# Shaping a minibinder against an aminomethyltransferase folate-binding domain-containing protein

The surface covered by this 83-residue minibinder combined loops with parts of helices and strands, presenting hydrophobic side chains beside charged ones. It belongs to an aminomethyltransferase folate-binding domain-containing protein from Gammaproteobacteria. All structures and effects on binding were computed, not measured.

Target sequence: MLSDRKQAERAGLLDLSVLSRRGFRGTKAVMHLEALQLPVPIKPNLASTTENGELVLRLSQKEFWVLGSLQDKGASIDTLDQCTLPADNCYSLFCQDSHAWLMLTGAHLPEIMAKVCGVDLREHGFPQGAIAQTSAARINVIVIHHQLKGIPCFSILCDSAAAEYLWDCLMDAMGEFGGKAIGISALVE

Starting binder: DSLSARYSSSNEDGRHLEFEVDDRGNVHIVVRNESTGESLEISAENPSREELRAILKEAQFFMLELGFPFPPFQKVYRVYNRL

Co-folded model of the target and the binder:
Amino acid sequence: MLSDRKQAERAGLLDLSVLSRRGFRGTKAVMHLEALQLPVPIKPNLASTTENGELVLRLSQKEFWVLGSLQDKGASIDTLDQCTLPADNCYSLFCQDSHAWLMLTGAHLPEIMAKVCGVDLREHGFPQGAIAQTSAARINVIVIHHQLKGIPCFSILCDSAAAEYLWDCLMDAMGEFGGKAIGISALVE
Amino acid sequence: DSLSARYSSSNEDGRHLEFEVDDRGNVHIVVRNESTGESLEISAENPSREELRAILKEAQFFMLELGFPFPPFQKVYRVYNRL
Repeated sequence: MLSDRKQAERAGLLDLSVLSRRGFRGTKAVMHLEALQLPVPIKPNLASTTENGELVLRLSQKEFWVLGSLQDKGASIDTLDQCTLPADNCYSLFCQDSHAWLMLTGAHLPEIMAKVCGVDLREHGFPQGAIAQTSAARINVIVIHHQLKGIPCFSILCDSAAAEYLWDCLMDAMGEFGGKAIGISALVE
Repeated sequence: DSLSARYSSSNEDGRHLEFEVDDRGNVHIVVRNESTGESLEISAENPSREELRAILKEAQFFMLELGFPFPPFQKVYRVYNRL
């Protein structure tokens, strides 16, 4: 059939929940990210990508999630877990345990999402670097528009208990576009 | 009756995951791609939760590299936690 690269460019779905991620919240969370030399998105519902491929999400004025990179299998996040937090006003959030991470890829992201989500996720209102905190398939999700190796991606974070249901809904939604589950080889090389 | 627990998942593409815990807490995980013949098999004697997380991470990365449809490991972890 299609190569992994061509499938990812057309329509692909991956479960990235194995990749480490860590959240921080509090009035000193910005300062903490700066001390770690991580980019700080300028306002809520923006994401920044590091050179190593981590995603830094700003979910509110004081809340940030750092998603691990495929390039190092999330190893940089394990280093964050070992860092000392400020004494107060910056708290860890264990979003790896609470949320699953699915990722859609390819040329039909807004059309696939339109089958399950009432928010308009087309490029003009949802450009790369944007985050939408909304519902998809009747569950709460965080959707992040980004790219990997030139391939557009929507990362979708949801409650871990809902991951299988959301996976099935997304697989069904992308069916008319020939979407399939894919491997990571096209996304890391 | 039985102290052991088992979870398995297969799909039409020949991809197979099996997770077993025996009555002594020993864990056995098999990830197999029958189309390519690639497989990963991990056994551990009564692993700690930290050791189990590492084993599950290794198995999940192997599946992710092979492009397995997901999501079996949420269920696998829940089966283990019942013991």

At the start, the binder's first helix lay against target L16, V18, L19, K73 and I184, while its second met target D15, E164 and W167. Each round made one or more replacements in the running best, initially the starting binder, and was compared with it.

## Round 1: F70T

F70T made no real difference to predicted binding. In the binder's second helix, phenylalanine had rested against target D15 and W167. Threonine kept contact with D15 and hydrogen-bonded to it but no longer reached W167, so the gain and loss may have cancelled. The replacement was not kept.

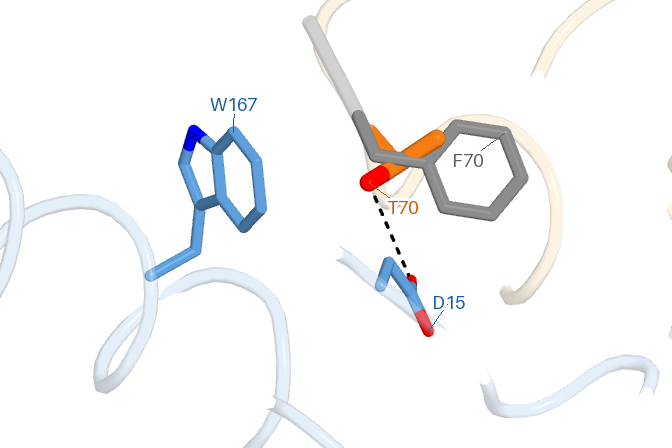
F70T beside target D15 and W167, with the old side chain gray, the new one orange and target residues blue. Dashes in these pictures mark polar contacts in a single prediction; the text goes by what most predictions agree on, which may be fewer bonds.

## Round 2: F61A, E65K and Q74N

With F61A, E65K and Q74N introduced, predicted affinity fell sharply, and the binder could not be placed reliably. In the first helix, F61 had covered target V18, L19 and K73, and E65 had formed a salt bridge with that lysine. Q74, in the second, had grazed target A100 and S160. Lost packing and charge repulsion are plausible causes, but the replacements were not separated, and all were dropped.

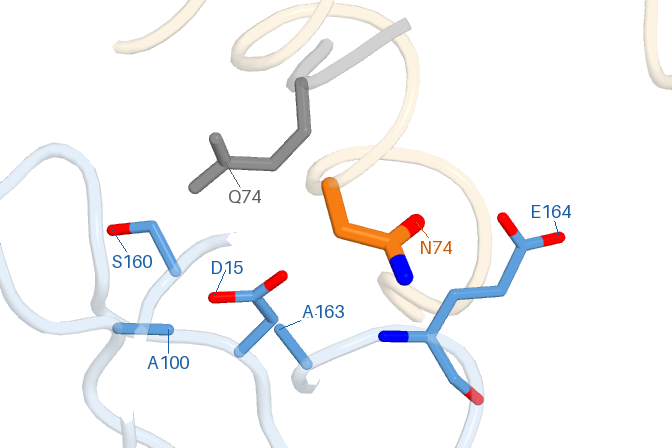
Q74N with target D15, A100, S160, A163 and E164.

## Round 3: P71V

In a word, the prediction for P71V was neutral. This second-helix proline had leaned on target W167, whereas valine only brushed target D15. The proline's contact therefore seemed dispensable, and the running best stood.

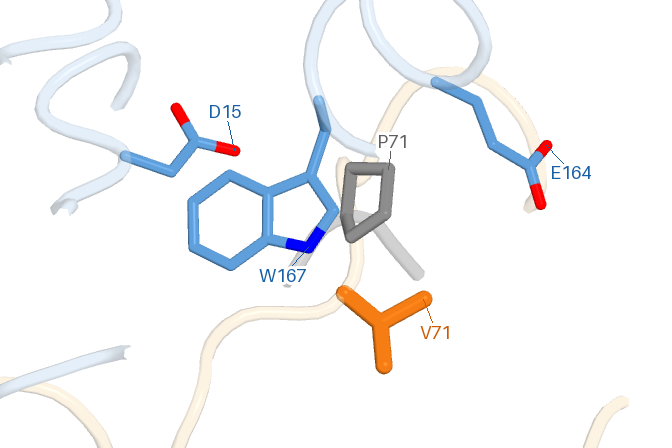
P71V with target D15, E164 and W167.

## Round 4: Q60L

Against the running best, Q60L came out far better in predicted binding and was carried forward. Both side chains reached from the first helix to target V18, but leucine probably suited that nonpolar partner better than a polar amide did.

Elsewhere, binder K57 gained packing and a hydrogen bond to the backbone of target K73, and binder F73 met target V18. The improvement came despite the loss of the salt bridges from binder E65 and K75, and of binder P71's packing against target W167.

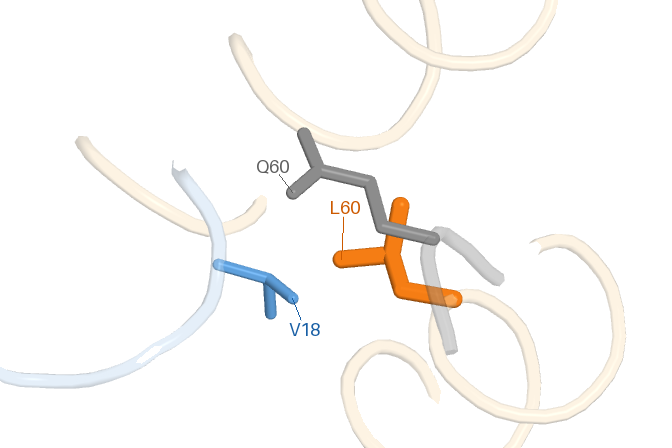
Q60L beside target V18.

## Round 5: S8T, F70T and F73Y

As a result of S8T, F70T and F73Y, predicted affinity increased, and all three were kept. Position 8, in the binder's first strand, had no steady target contact either way. T70 gave up target L102 but added a hydrogen bond to target D15. Nearby in the second helix, Y73 preserved the ring's packing and hydrogen-bonded to the backbone of target D15, S17 and V18. Binder P69 and Q74 also gained contacts. This round alone could not apportion the credit.

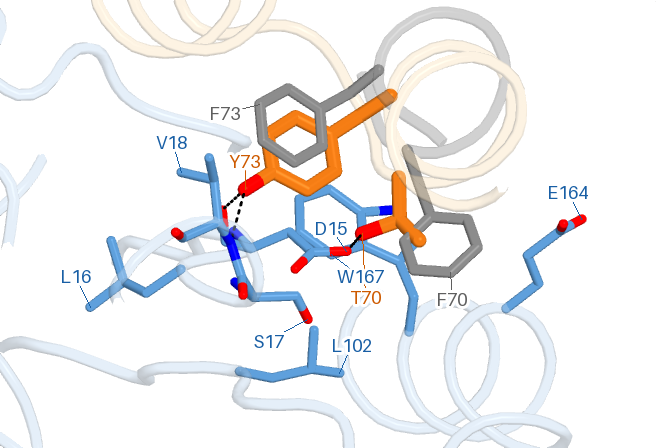
F70T and F73Y with target D15, L16, S17, V18, L102, E164 and W167.

## Round 6: F61L

F61L made the binder's predicted binding worse and was set aside. Phenylalanine had spanned target V18, L19 and K73, while leucine reached only K73. Hydrophobic character alone was apparently insufficient without the ring's breadth.

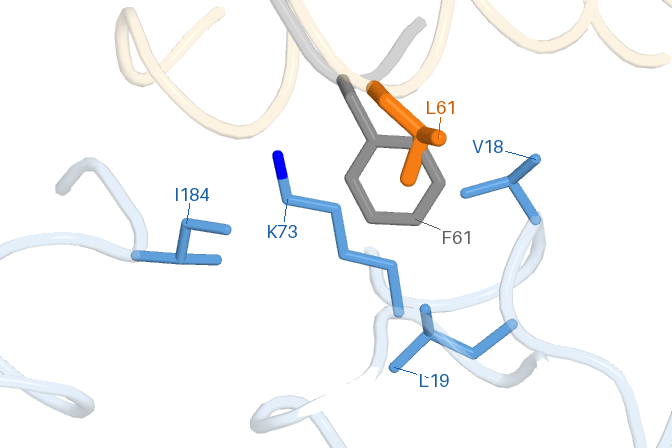
F61L with target V18, L19, K73 and I184.

## Round 7: Y73F

With Y73F introduced, predicted affinity held steady, and tyrosine stayed. Removing the hydroxyl erased its hydrogen bonds to the target backbone, but the ring still lay against target D15 and V18. Those bonds seemed to add little, perhaps because a hydroxyl must give up water to form them.

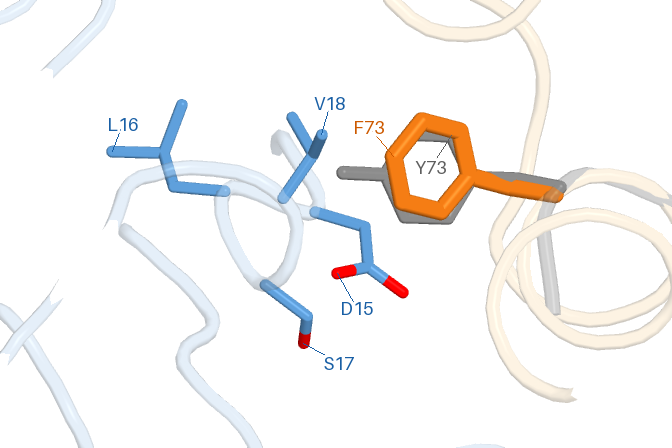
Y73F with target D15, L16, S17 and V18.

## Round 8: F61I, L64H and T70M

The predicted verdict on F61I, L64H and T70M was far worse, and none was kept. Together they removed the binder's ring over target V18 and L19, its leucine against target I184 and its hydroxyl beside target D15. No dependable bound arrangement emerged, so neither the new contacts nor each replacement's share could be read.

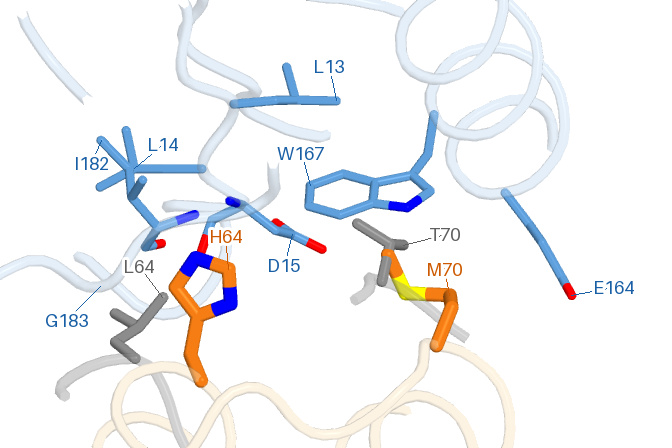
L64H and T70M with target L13, L14, D15, E164, W167, I182 and G183.

## Round 9: T70F

Compared with the running best, T70F was predicted to bind far worse, so threonine remained. Phenylalanine touched the same target residues but could not hydrogen-bond to target D15. Binder P69, Y73 and Q74 also lost contacts with target W167, S17 and A163, respectively, suggesting that the bulky ring unsettled its neighbours.

The opposite exchange had been neutral in round 1. Threonine's value apparently depended on the surrounding design, which now included L60 and Y73.

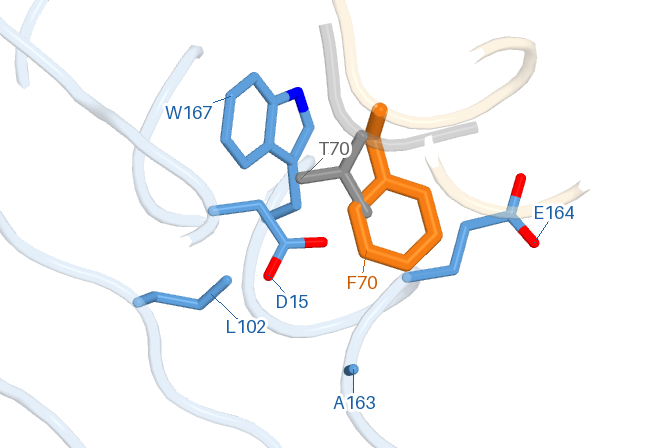
T70F with target D15, L102, A163, E164 and W167.

## Round 10: L64F

L64F caused a large drop in predicted affinity and was discarded. The first-helix leucine had nestled against target I184, with a hydrogen bond joining their backbones. Phenylalanine additionally reached target L16 and L70, but that bond disappeared, as did hydrogen bonds from binder K57 and Y73. The larger ring may have kept the helix from seating closely.

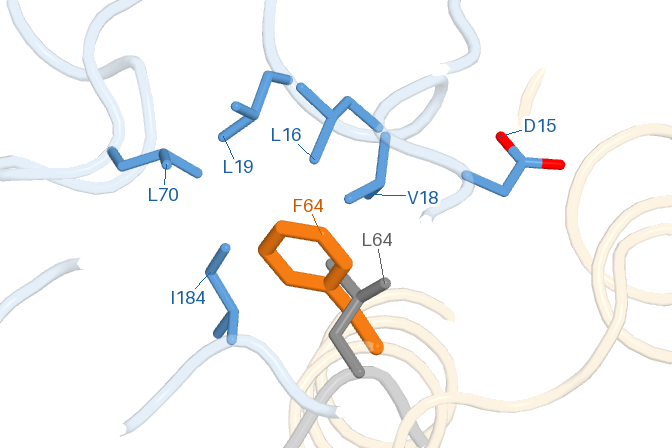
L64F with target D15, L16, V18, L19, L70 and I184.

## Round 11: P71K

P71K improved predicted binding and joined the running best. Proline had by now only skimmed target E164 and W167, whereas lysine lay against E164. A positive charge near that glutamate, or a more regular helix backbone, may have helped, although no salt bridge from the lysine appeared. Valine's neutral result in an earlier background hinted that removing proline was not enough.

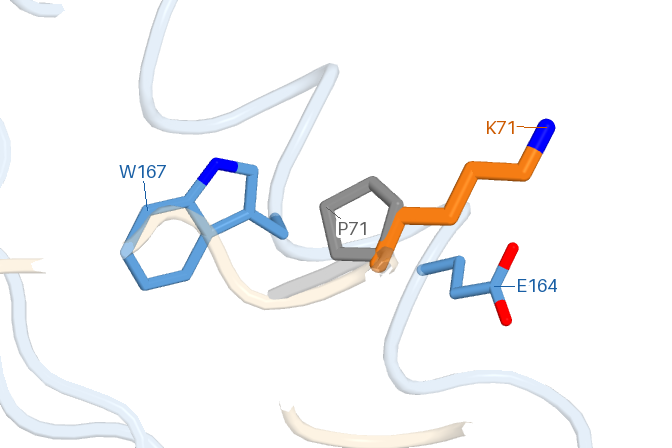
P71K with target E164 and W167.

## Round 12: R24D

With R24D in place, predicted affinity was essentially unchanged, and arginine was retained. Neither residue in this binder loop made steady contact with the target, which probably explains why reversing the charge mattered so little.

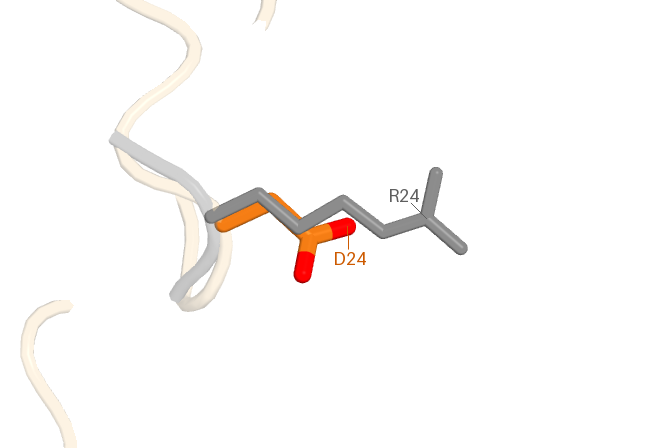
R24D, with no target residue close enough to be drawn.

## Round 13: F61T, G67F and T70I

In short, F61T, G67F and T70I were far worse for predicted binding, and all were dropped. T61 lost target V18 and L19, while I70 lost the hydrogen bond to target D15 and contact with target E164. In the loop between the binder's helices, F67 pressed against target D4, I182 and G183. The losses echoed rounds 6 and 9, though no single replacement could be blamed.

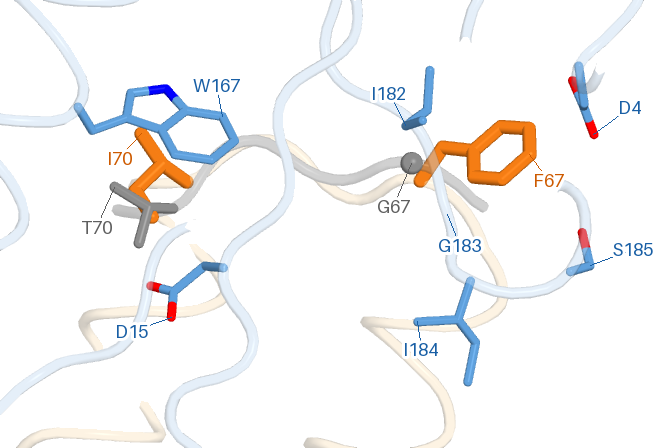
T70I and G67F with target D4, D15, W167, I182, G183, I184 and S185.

## Round 14: L64F, G67N and N81F

Set against the running best, L64F, G67N and N81F gave far weaker predicted binding and were not kept. F64 again lacked the backbone bond to target I184, and F81 abandoned the second helix's hydrogen bond to target D97. New hydrogen bonds from binder N67 to target D4, G183 and S185 did not rescue the design. Since L64F had been very costly alone, the effects of the other two remained uncertain.

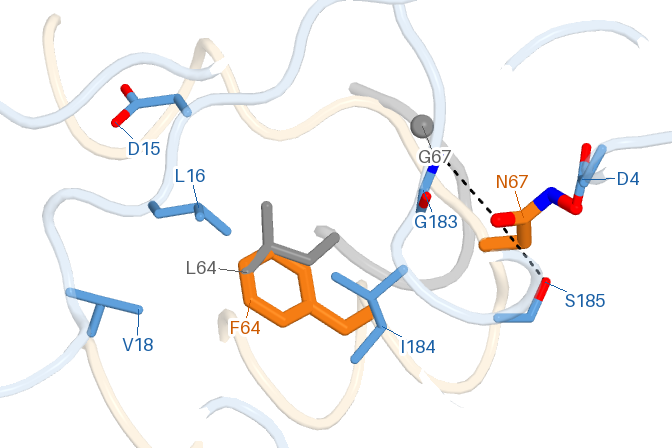
L64F and G67N with target D4, D15, L16, V18, G183, I184 and S185.

## Round 15: G67L

As a result of G67L, predicted affinity decreased, so glycine stayed. It had made only glancing contact with target A181, I182 and G183. Leucine settled against the latter two, but binder P69 lost target W167. The loop may have needed glycine's small size or backbone freedom more than extra packing.

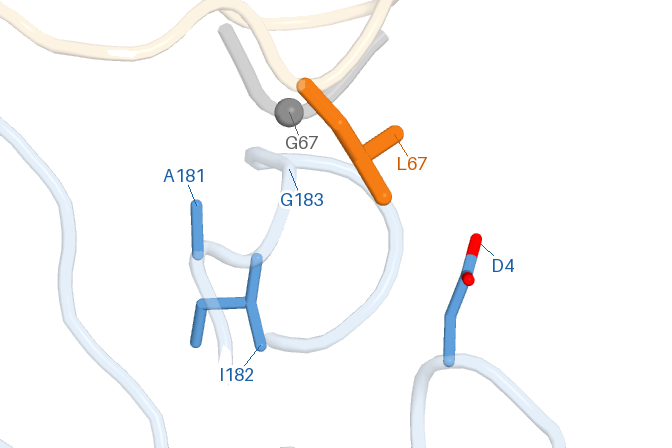
G67L with target D4, A181, I182 and G183.

## Round 16: F68R

F68R made predicted binding far worse and was discarded. This loop phenylalanine had scarcely met target W167 and A181. Arginine formed a salt bridge with target D4 and a hydrogen bond to the backbone of target L2, but the binder shifted, separating its T70 from target D15 and its P69 from target W167. The new contacts apparently came at the expense of more useful ones.

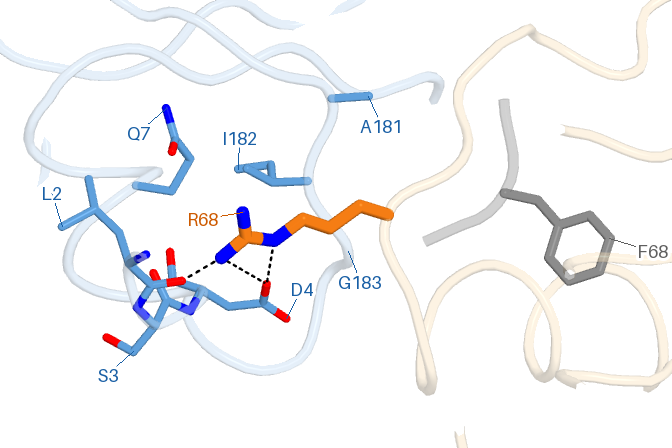
F68R, with the old binder laid onto the new pose, near target L2, S3, D4, Q7, A181, I182 and G183.

## Round 17: R24D, H28Y and L60N

With R24D, H28Y and L60N introduced, predicted affinity fell steeply, and the running best stood. Binder positions 24 and 28, in a loop and the third strand, had no steady target contact before or after. N60 still touched target V18, but binder Y73, Q74 and Y77 lost contacts with target S17, A163 and Q96, respectively. Rounds 4 and 12 made the polar amide at position 60 the likeliest cause, although H28Y was never tested alone.

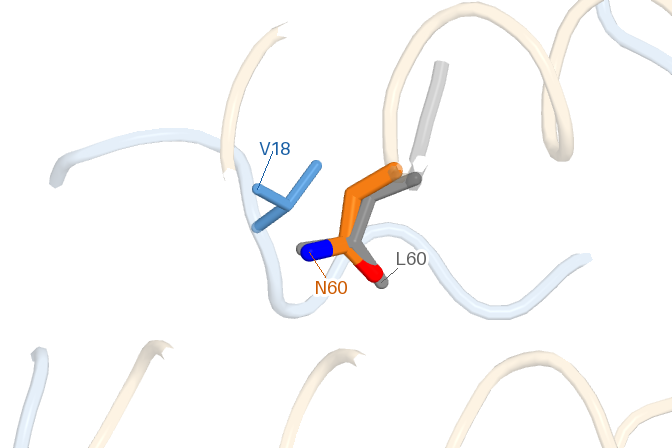
L60N beside target V18.

## What this target wants from a binder

The best design was the one from round 11, carrying S8T, Q60L, F70T, P71K and F73Y. It was predicted to bind far better than the start, with a confidently modelled interface.

Final binder: DSLSARYTSSNEDGRHLEFEVDDRGNVHIVVRNESTGESLEISAENPSREELRAILKEALFFMLELGFPTKPYQKVYRVYNRL

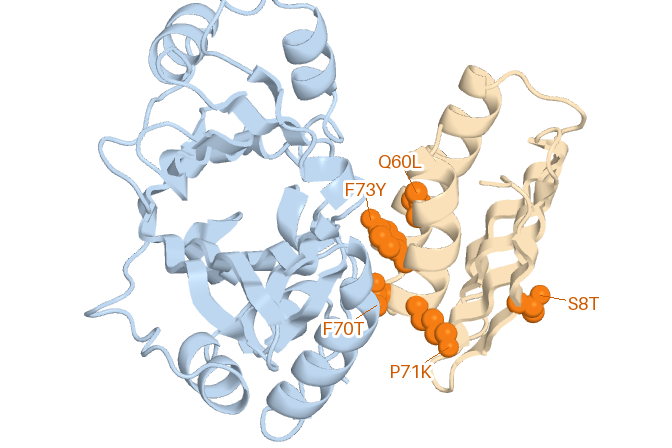
The whole final complex, with the target pale blue, the binder pale orange and side chains that differ from the start as orange spheres.

On the binder's first helix, the predictions favored hydrophobic side chains of particular shapes: leucine at 60 against target V18, phenylalanine at 61 across target V18, L19 and K73, and leucine at 64, preserving the backbone bond to target I184.

On the second helix, they favored a small hydrogen-bonding threonine at 70 beside target D15, at least in the later designs, and lysine at 71 beside target E164. Either phenylalanine or tyrosine served at 73. Binder Q74, Y77, R78, Y80 and N81 extended the final interface across target D15, S17, V18, Q96, D97, A163 and E164, but none was tested alone.

The predictions argued against polar amides at binder position 60, smaller side chains at 61, phenylalanine at 64 or, in the later background, at 70, and leucine at 67 or arginine at 68 in the connecting loop. They disfavored added contacts that came at the cost of the hydrogen bonds to target D15 or I184.